The target is an MSMEG_0570 family nitrogen starvation response protein from Flavobacteriaceae.

Target sequence: MPVTYVHIELPDRRTDQIYSPSSIIETYFNPGDDLPIDTFLSICSEGLEEASERVRQKFGYACTSAIAEYQRIHVLCQNYDSSKKIKIISIK

Starting minibinder: SSHITIARFIEILKEIAQEARARGADPDFVRDLYEIIRYFERLFEALGGDPDALVEEEDHQFVVDSLNHNLPPFRNHPLMRRLLQ

Computed backbone of the complex, before any changes:
């Protein structure tokens, strides 16, 4: 269950990375994908929820870092029109 | 694989948690770190309190990565180096 980062490109060409406490996030994104923001946020929410569940199953606690990371990404995406896209660069 | 005992890992993590709290680290992460410590305490008890039982590589890597992400000032801290031994 290694910690994983999803590297993304925002609509204004800035880059960011999504922290995940579990590598399960790899099954939710494909490098090269260019996703509408609504789709990206839905996938991100589902992936980080499963990553948090993997931490809970192993350690017995709800991972607050995964919850905080989704909220950060959600707020970040509010800066762009919903028709804009997020590009998935790499997952590491 | 990990070379650190569970008993030693718990001791060092408690020192990190105390230092992190004293430095004003995110209280939500400090709470998570205490829950991680409790997991290892329960594991230690489940293994009969064996002072030689080692931390498994997967657990060691998860904790180190979590600390590096959530406590950036600790990345080169002496306590972090002790975890890596």
């Amino acid at each position: 269950m290694p910690v994983t980062y999803v590297h993304i490109e925002l609509p204004d060409r800035r880059t960011d990375q999504i922290y995940s406490p579990s590598s399960i996030i790899e099954t939710y994104f494909n490098p090269g994908d260019d996703l509408p923001i609504d789709t990206f946020l839905s996938i991100c929410s589902e992936g980080l929820e499963e990553a948090s569940e993997r931490v809970r199953q192993k350690f017995g606690y709800a991972c607050t870092s995964a919850i905080a990371e989704y909220q950060r990404i959600h707020v970040l995406c509010q800066n762009y029109d919903s028709s804009k896209k997020i590009k998935i660069i790499s997952i590491k | 694989s990990s070379h650190i005992t569970i008993a030693r890992f718990i001791e060092i993590l408690k020192e990190i948690a105390q230092e992190a709290r004293a430095r004003g680290a995110d209280p939500d992460f400090v709470r998570d770190l205490y829950e991680i410590i409790r997991y290892f305490e329960r594991l230690f008890e489940a293994l009969g309190g064996d002072p030689d039982a080692l931390v498994e590589e997967e657990d060691h890597q998860f904790v180190v990565d979590s600390l590096n992400h959530n406590l950036p000032p600790f990345r080169n801290h002496p306590l972090m180096r002790r975890l890596l031994q």

However plausible they look, all structures and binding effects here are computed predictions, not measurements.

Q: What happens when the binder takes D28L in helix 2 and F62R in helix 3?

A: Predicted affinity is far lower, so the starting design remains the incumbent. There, D28 rests against target T64, and F62 sits among target M1, V55 and F59. The mutant has no reliable placement on the target. Putting a charged arginine into that greasy patch is a likely problem, though D28L may contribute.

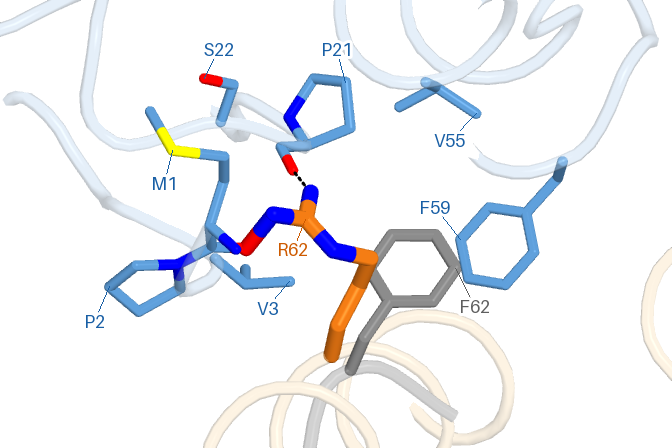
Binder F62R, with the old side chain gray, the new one orange, and target residues including M1, V55 and F59 blue. The close-ups each come from a single predicted structure, whose polar contacts are dashed; the text counts only contacts that most of the models share.

Q: How about D32M in helix 2 with H69V in helix 3?

A: The calculation strongly disfavors this mutant. The incumbent's D32 lies against target Y61 and T64, hydrogen bonding to both the backbone and side chain of that threonine, while H69 leans on target Y19. Methionine cannot reproduce aspartate's bonds, but without a trustworthy bound structure, that explanation is only an inference.

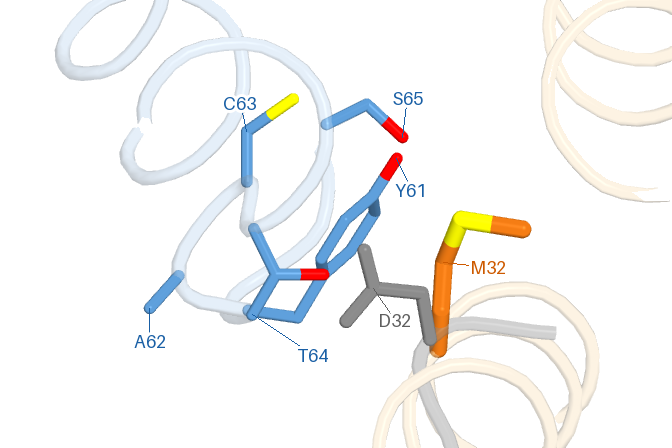
Binder D32M beside the target stretch from Y61 to S65.

Q: Do D28P and R31E, both in helix 2, change anything?

A: By the score it is about a tie, and the incumbent stays. Proline only grazes target T64, where aspartate made fuller contact, and E31 gives up arginine's faint touch on the same residue. Neither original side chain seems essential.

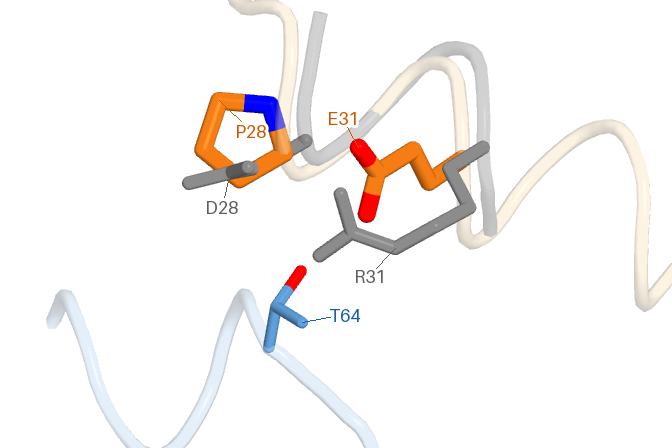
Binder D28P and R31E with target T64.

Q: What comes of Y39F in helix 2 plus S66T in helix 3?

A: This mutant is superior by the score and becomes the incumbent. Y39 lay against target K58 and F59, while F39 keeps only the contact with F59. T66, like the serine before it, just brushes target V3 and Y19. Dropping a hydroxyl and adding a methyl may both suit these largely nonpolar surroundings, but the contacts show no clear source for the gain.

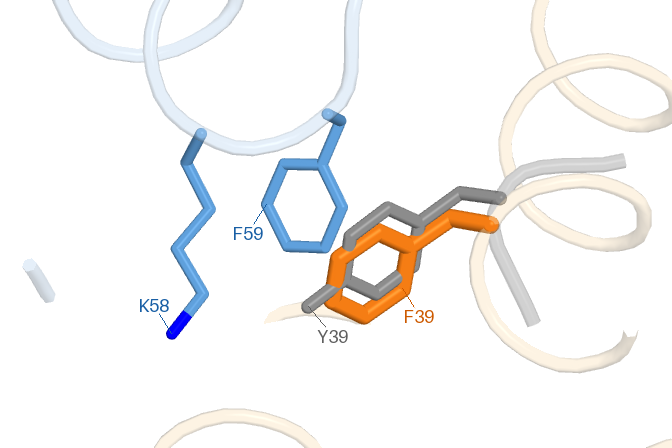
Binder Y39F next to target K58 and F59.

Q: How does the binder fare with D32H and F62Y?

A: Its predicted affinity is lower. H32 hydrogen bonds to the backbone of target Y61 and touches target Y61 and C63, but aspartate's bonds to target T64 are gone. Y62 keeps target V3 and F59 while losing V55, perhaps because its hydroxyl fits poorly there. Binder R31 also gains contact with target Y61 as I36 loses it.

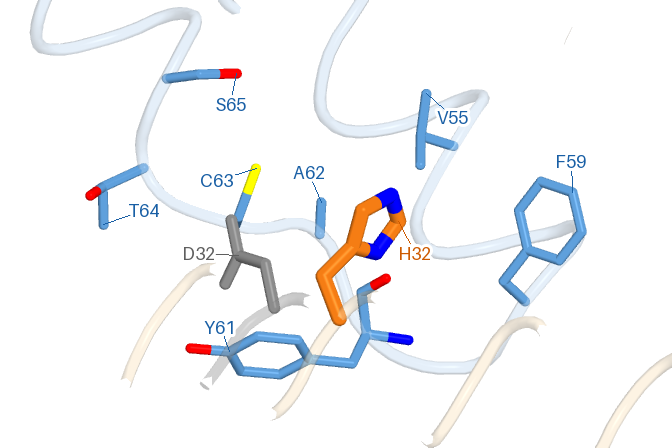
Binder D32H among target residues including Y61, C63 and T64.

Q: And E35G in helix 2 with V63I in helix 3?

A: The calculation has no real preference, so neither mutation is kept. Glycine gives up most of glutamate's contact with target Y61, position 63 makes no lasting target contact either way, and binder D59 gains a contact with target F59. The E35 side chain appears dispensable.

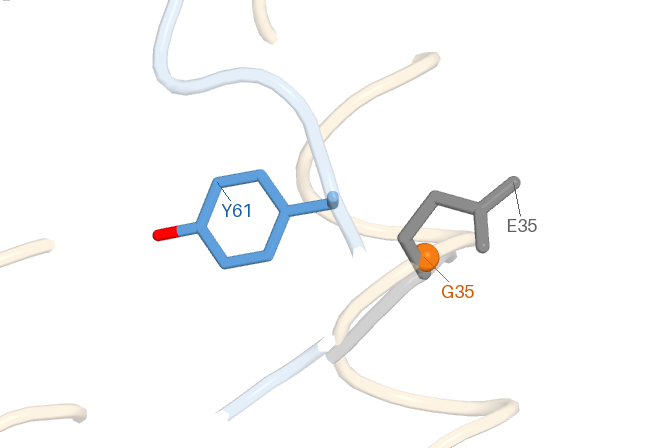
Binder E35G alongside target Y61.

Q: What if helix 2 carries F39D and R42K?

A: The result is far inferior by the score, and no convincing complex emerges. F39 had been lying against target F59, whereas R42 had no stable target contact. Suspicion falls mainly on F39D, since a small, charged carboxylate is a poor partner for a phenyl ring.

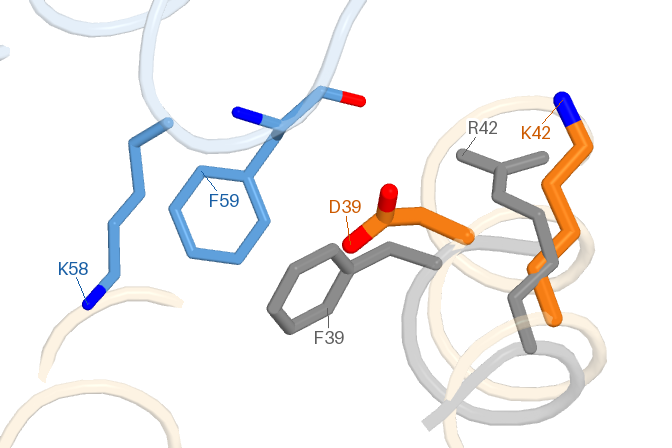
Binder F39D and R42K with target K58 and F59.

Q: How does D32H do when paired with D59Q in helix 3?

A: Predicted affinity is much lower. In the incumbent, D32 hydrogen bonds to target T64, and binder D59 forms a salt bridge with target K58, which neutral glutamine cannot make. The mutant's position on the target is unresolved, plausibly because two polar anchors go at once.

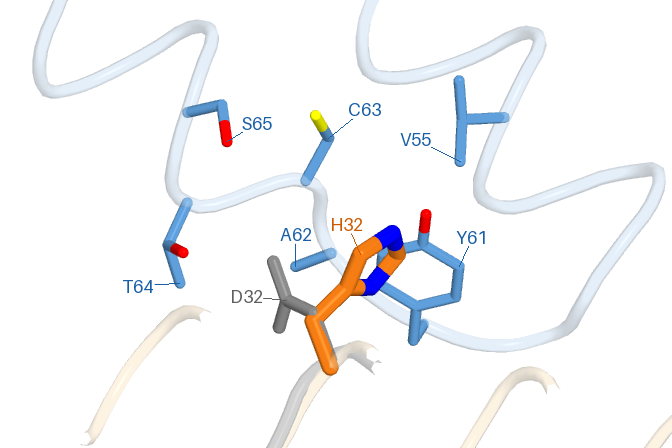
Binder D32H, with the mutant laid onto the incumbent's pose, near target Y61, T64 and S65.

Q: Suppose I36Y and F39D go into helix 2 together?

A: The pair is heavily disfavored by the calculation, which finds no dependable binding arrangement. I36 and F39 supplied nonpolar contacts to target Y61 and F59, respectively. Tyrosine may be too bulky at 36, and aspartate again replaces a hydrophobic ring with a charge.

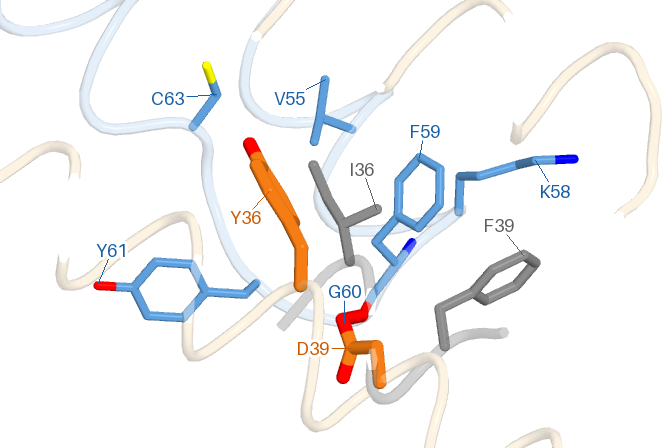
Binder I36Y and F39D with target residues including K58, F59 and Y61.

Q: Where do D65E and H69V, a turn apart in helix 3, leave the design?

A: They leave it inferior by the score. Locally, little looks amiss: E65 keeps the contact with target V3 and adds a hydrogen bond to target Y5, and V69 still meets target Y19. Over in helix 2, however, D28 and D32 stop packing against target T64, and D32 loses its bond to that residue's backbone. The distant losses may outweigh the new bond.

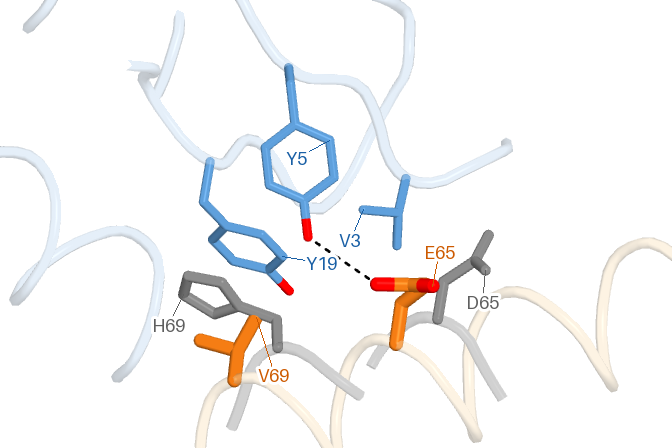
Binder H69V and D65E with target V3, Y5 and Y19.

Q: What about D32H combined with F62L?

A: This mutant is far inferior by the score and cannot be placed with any certainty. It replaces both the aspartate bonded to target T64 and the ring nestled against target V3, V55 and F59. Leucine is hydrophobic but may fill that space less well. D32H has now lost with three different partners, though it has never been tested alone.

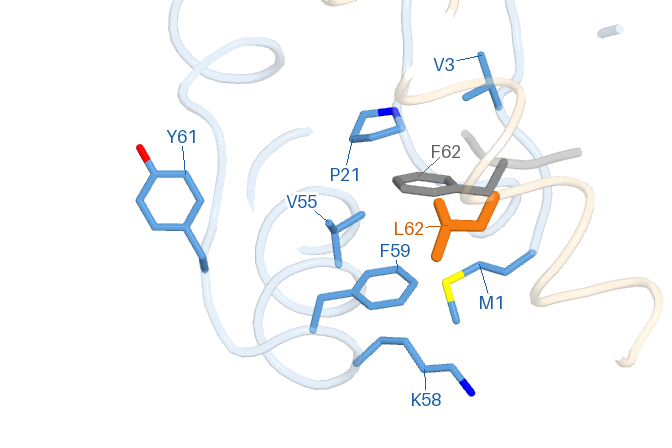
Binder F62L amid target residues including V3, V55 and F59.

Q: What is the effect of E35D in helix 2 and N70H in helix 3?

A: The calculation disfavors them. D35 still reaches target Y61, but H70 merely rests on target S65, where asparagine made a hydrogen bond. Again, D28 and D32 lose their packing against target T64, and D32 its bond to that backbone. A looser hold on target T64 and S65 could explain the drop.

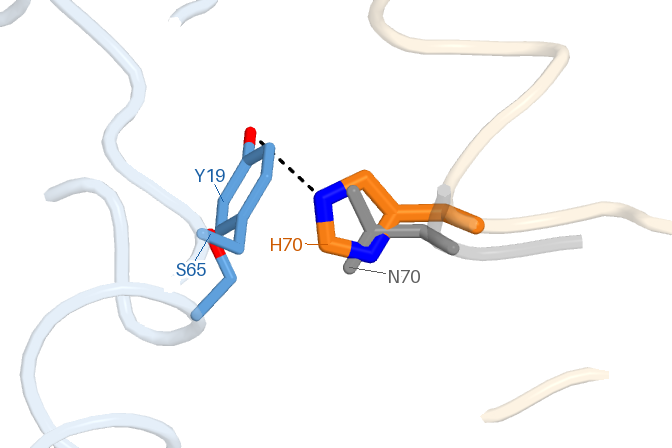
Binder N70H with target Y19 and S65.

Q: How do the helix 2 neighbors E35G and I36L perform?

A: Predicted affinity is higher, and both join Y39F and S66T in the incumbent. I36 touched only target Y61, whereas L36 reaches target F59 as well. G35 just skims those rings, giving up glutamate's fuller contact with Y61. Since E35G was earlier part of a neutral pair, leucine's different branching is the likelier source of the gain, though the two may cooperate.

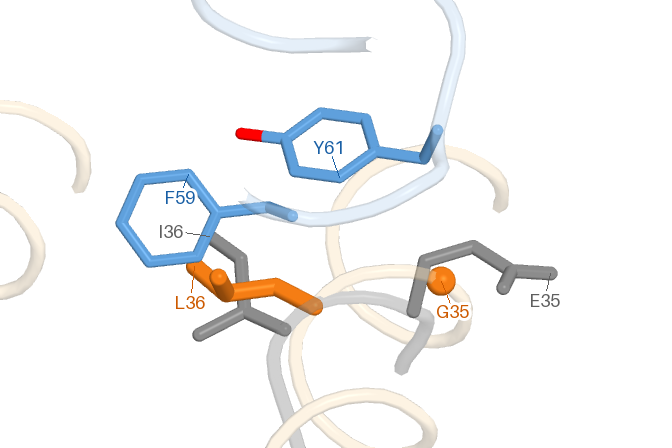
Binder I36L and E35G beside target F59 and Y61.

Q: What follows from F39I in helix 2 and D65V in helix 3?

A: Much lower predicted affinity follows, with no credible bound structure. The incumbent's F39 meets target F59, and D65 meets target V3. Both replacements are hydrophobic, so greasiness alone is evidently not enough. Both also branch close to the backbone, which suits helices less well, and isoleucine lacks phenylalanine's flat face and reach.

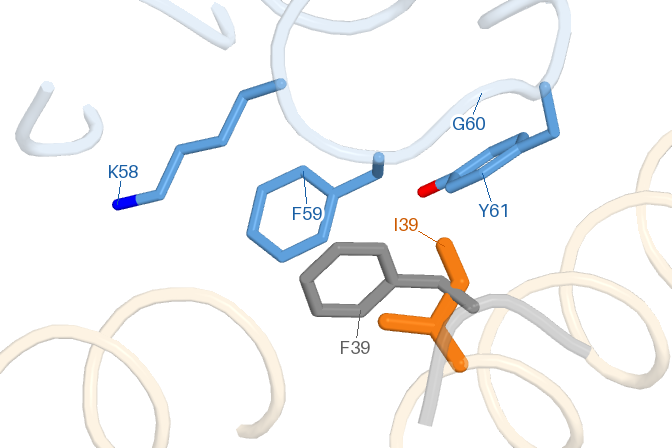
Binder F39I near the target stretch from K58 to Y61.

Q: Does it matter if helix 1 takes R21Q and helix 2 takes F29L?

A: Yes, the calculation favors this mutant, and it becomes the incumbent. F29 only brushed target T64 and S65, but L29 settles against T64, and F39 picks up contact with target K58. Position 21 has no steady target contact before or after. The smaller leucine probably fits better here, although an indirect effect of R21Q cannot be excluded.

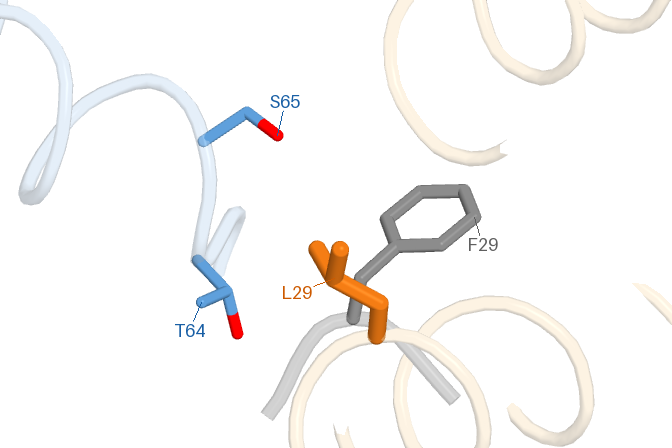
Binder F29L with target T64 and S65.

Q: What do R31L in helix 2 and F62V in helix 3 bring?

A: They make the design far inferior by the score. F62 spanned target V3, P21, V55 and F59, of which valine reaches only F59. Position 31 hardly touches target T64 in either form. D32 gains hydrogen bonds to target S65, but L29 loses target T64 and F39 loses target K58. An underfilled hydrophobic patch is the simplest reading.

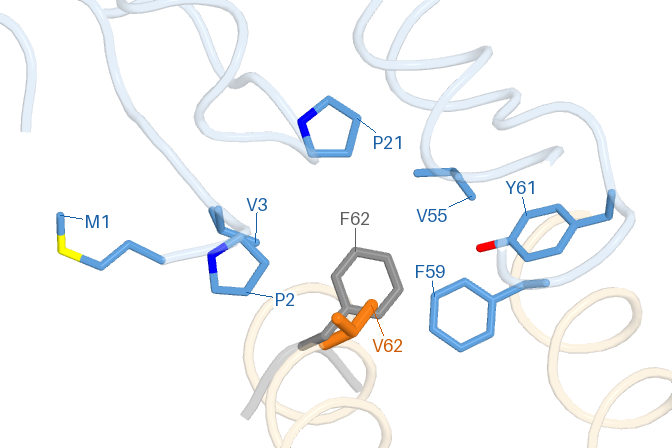
Binder F62V with target residues including V3, P21, V55 and F59.

Q: What if F39Y restores the original tyrosine, alongside N70H?

A: The combination is strongly disfavored by the calculation. Y39 keeps target F59 but loses target K58, and L29 comes away from target T64. H70 preserves the hydrogen bond to target S65, D32 adds bonds to that serine, and the backbone of D28 bonds to target T64. Extra hydrogen bonds apparently fail to offset lost packing, though the contacts do not fully explain so large a drop.

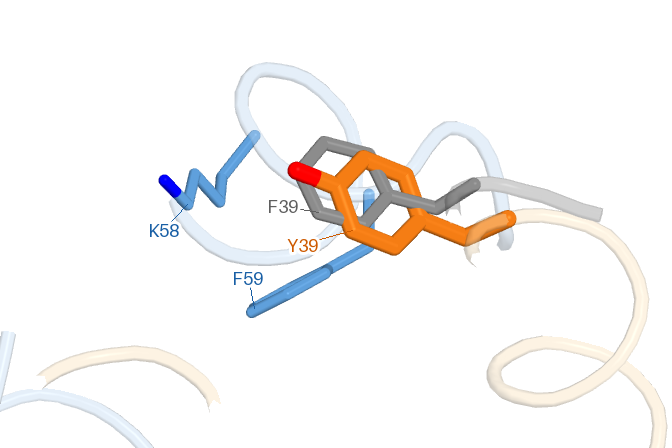
Binder F39Y next to target K58 and F59.

The best design overall carries R21Q, F29L, E35G, I36L, Y39F and S66T. Its predicted affinity is far higher than the starting design's, and its interface is modelled with confidence.

Final sequence: SSHITIARFIEILKEIAQEAQARGADPDLVRDLYGLIRFFERLFEALGGDPDALVEEEDHQFVVDTLNHNLPPFRNHPLMRRLLQ

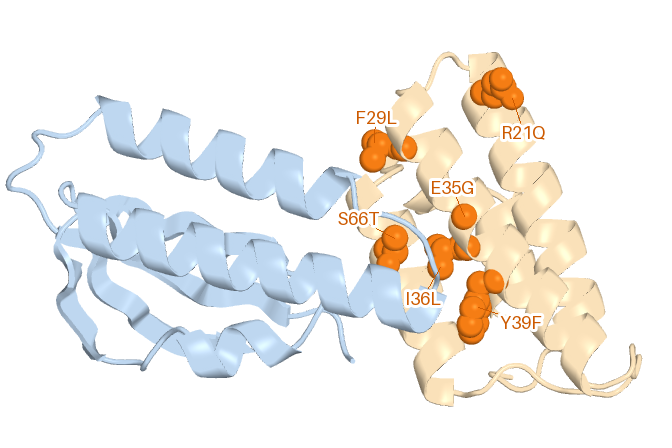
The whole final complex, with the target pale blue, the binder pale orange, and side chains that differ from the start as orange spheres.

For this target, the predictions favor well-fitted hydrophobic side chains around target F59. That means phenylalanine at binder position 62, covering target V3, P21, V55 and F59; phenylalanine at 39, against target K58 and F59; and leucine at 36, bridging target F59 and Y61. At target T64, they favor a hydrogen-bonding aspartate at binder position 32, with leucine at 29 packed alongside.

Helix 3 of the binder completes the modelled interface: E58 bonds to the backbone of target M1, D59 pairs with target K58, D65 and H69 rest on target V3 and Y19, and N70 bonds to target S65. Binder positions 28, 31, 35 and 63 look more forgiving.

Because the mutations came in pairs, these preferences are inferences. Still, the predictions argue against replacing D32, against charged, smaller or hydroxyl-bearing side chains at 39 and 62, and against valine at 69 or histidine at 70. They also discourage gaining a hydrogen bond at the cost of packing around target F59 and T64.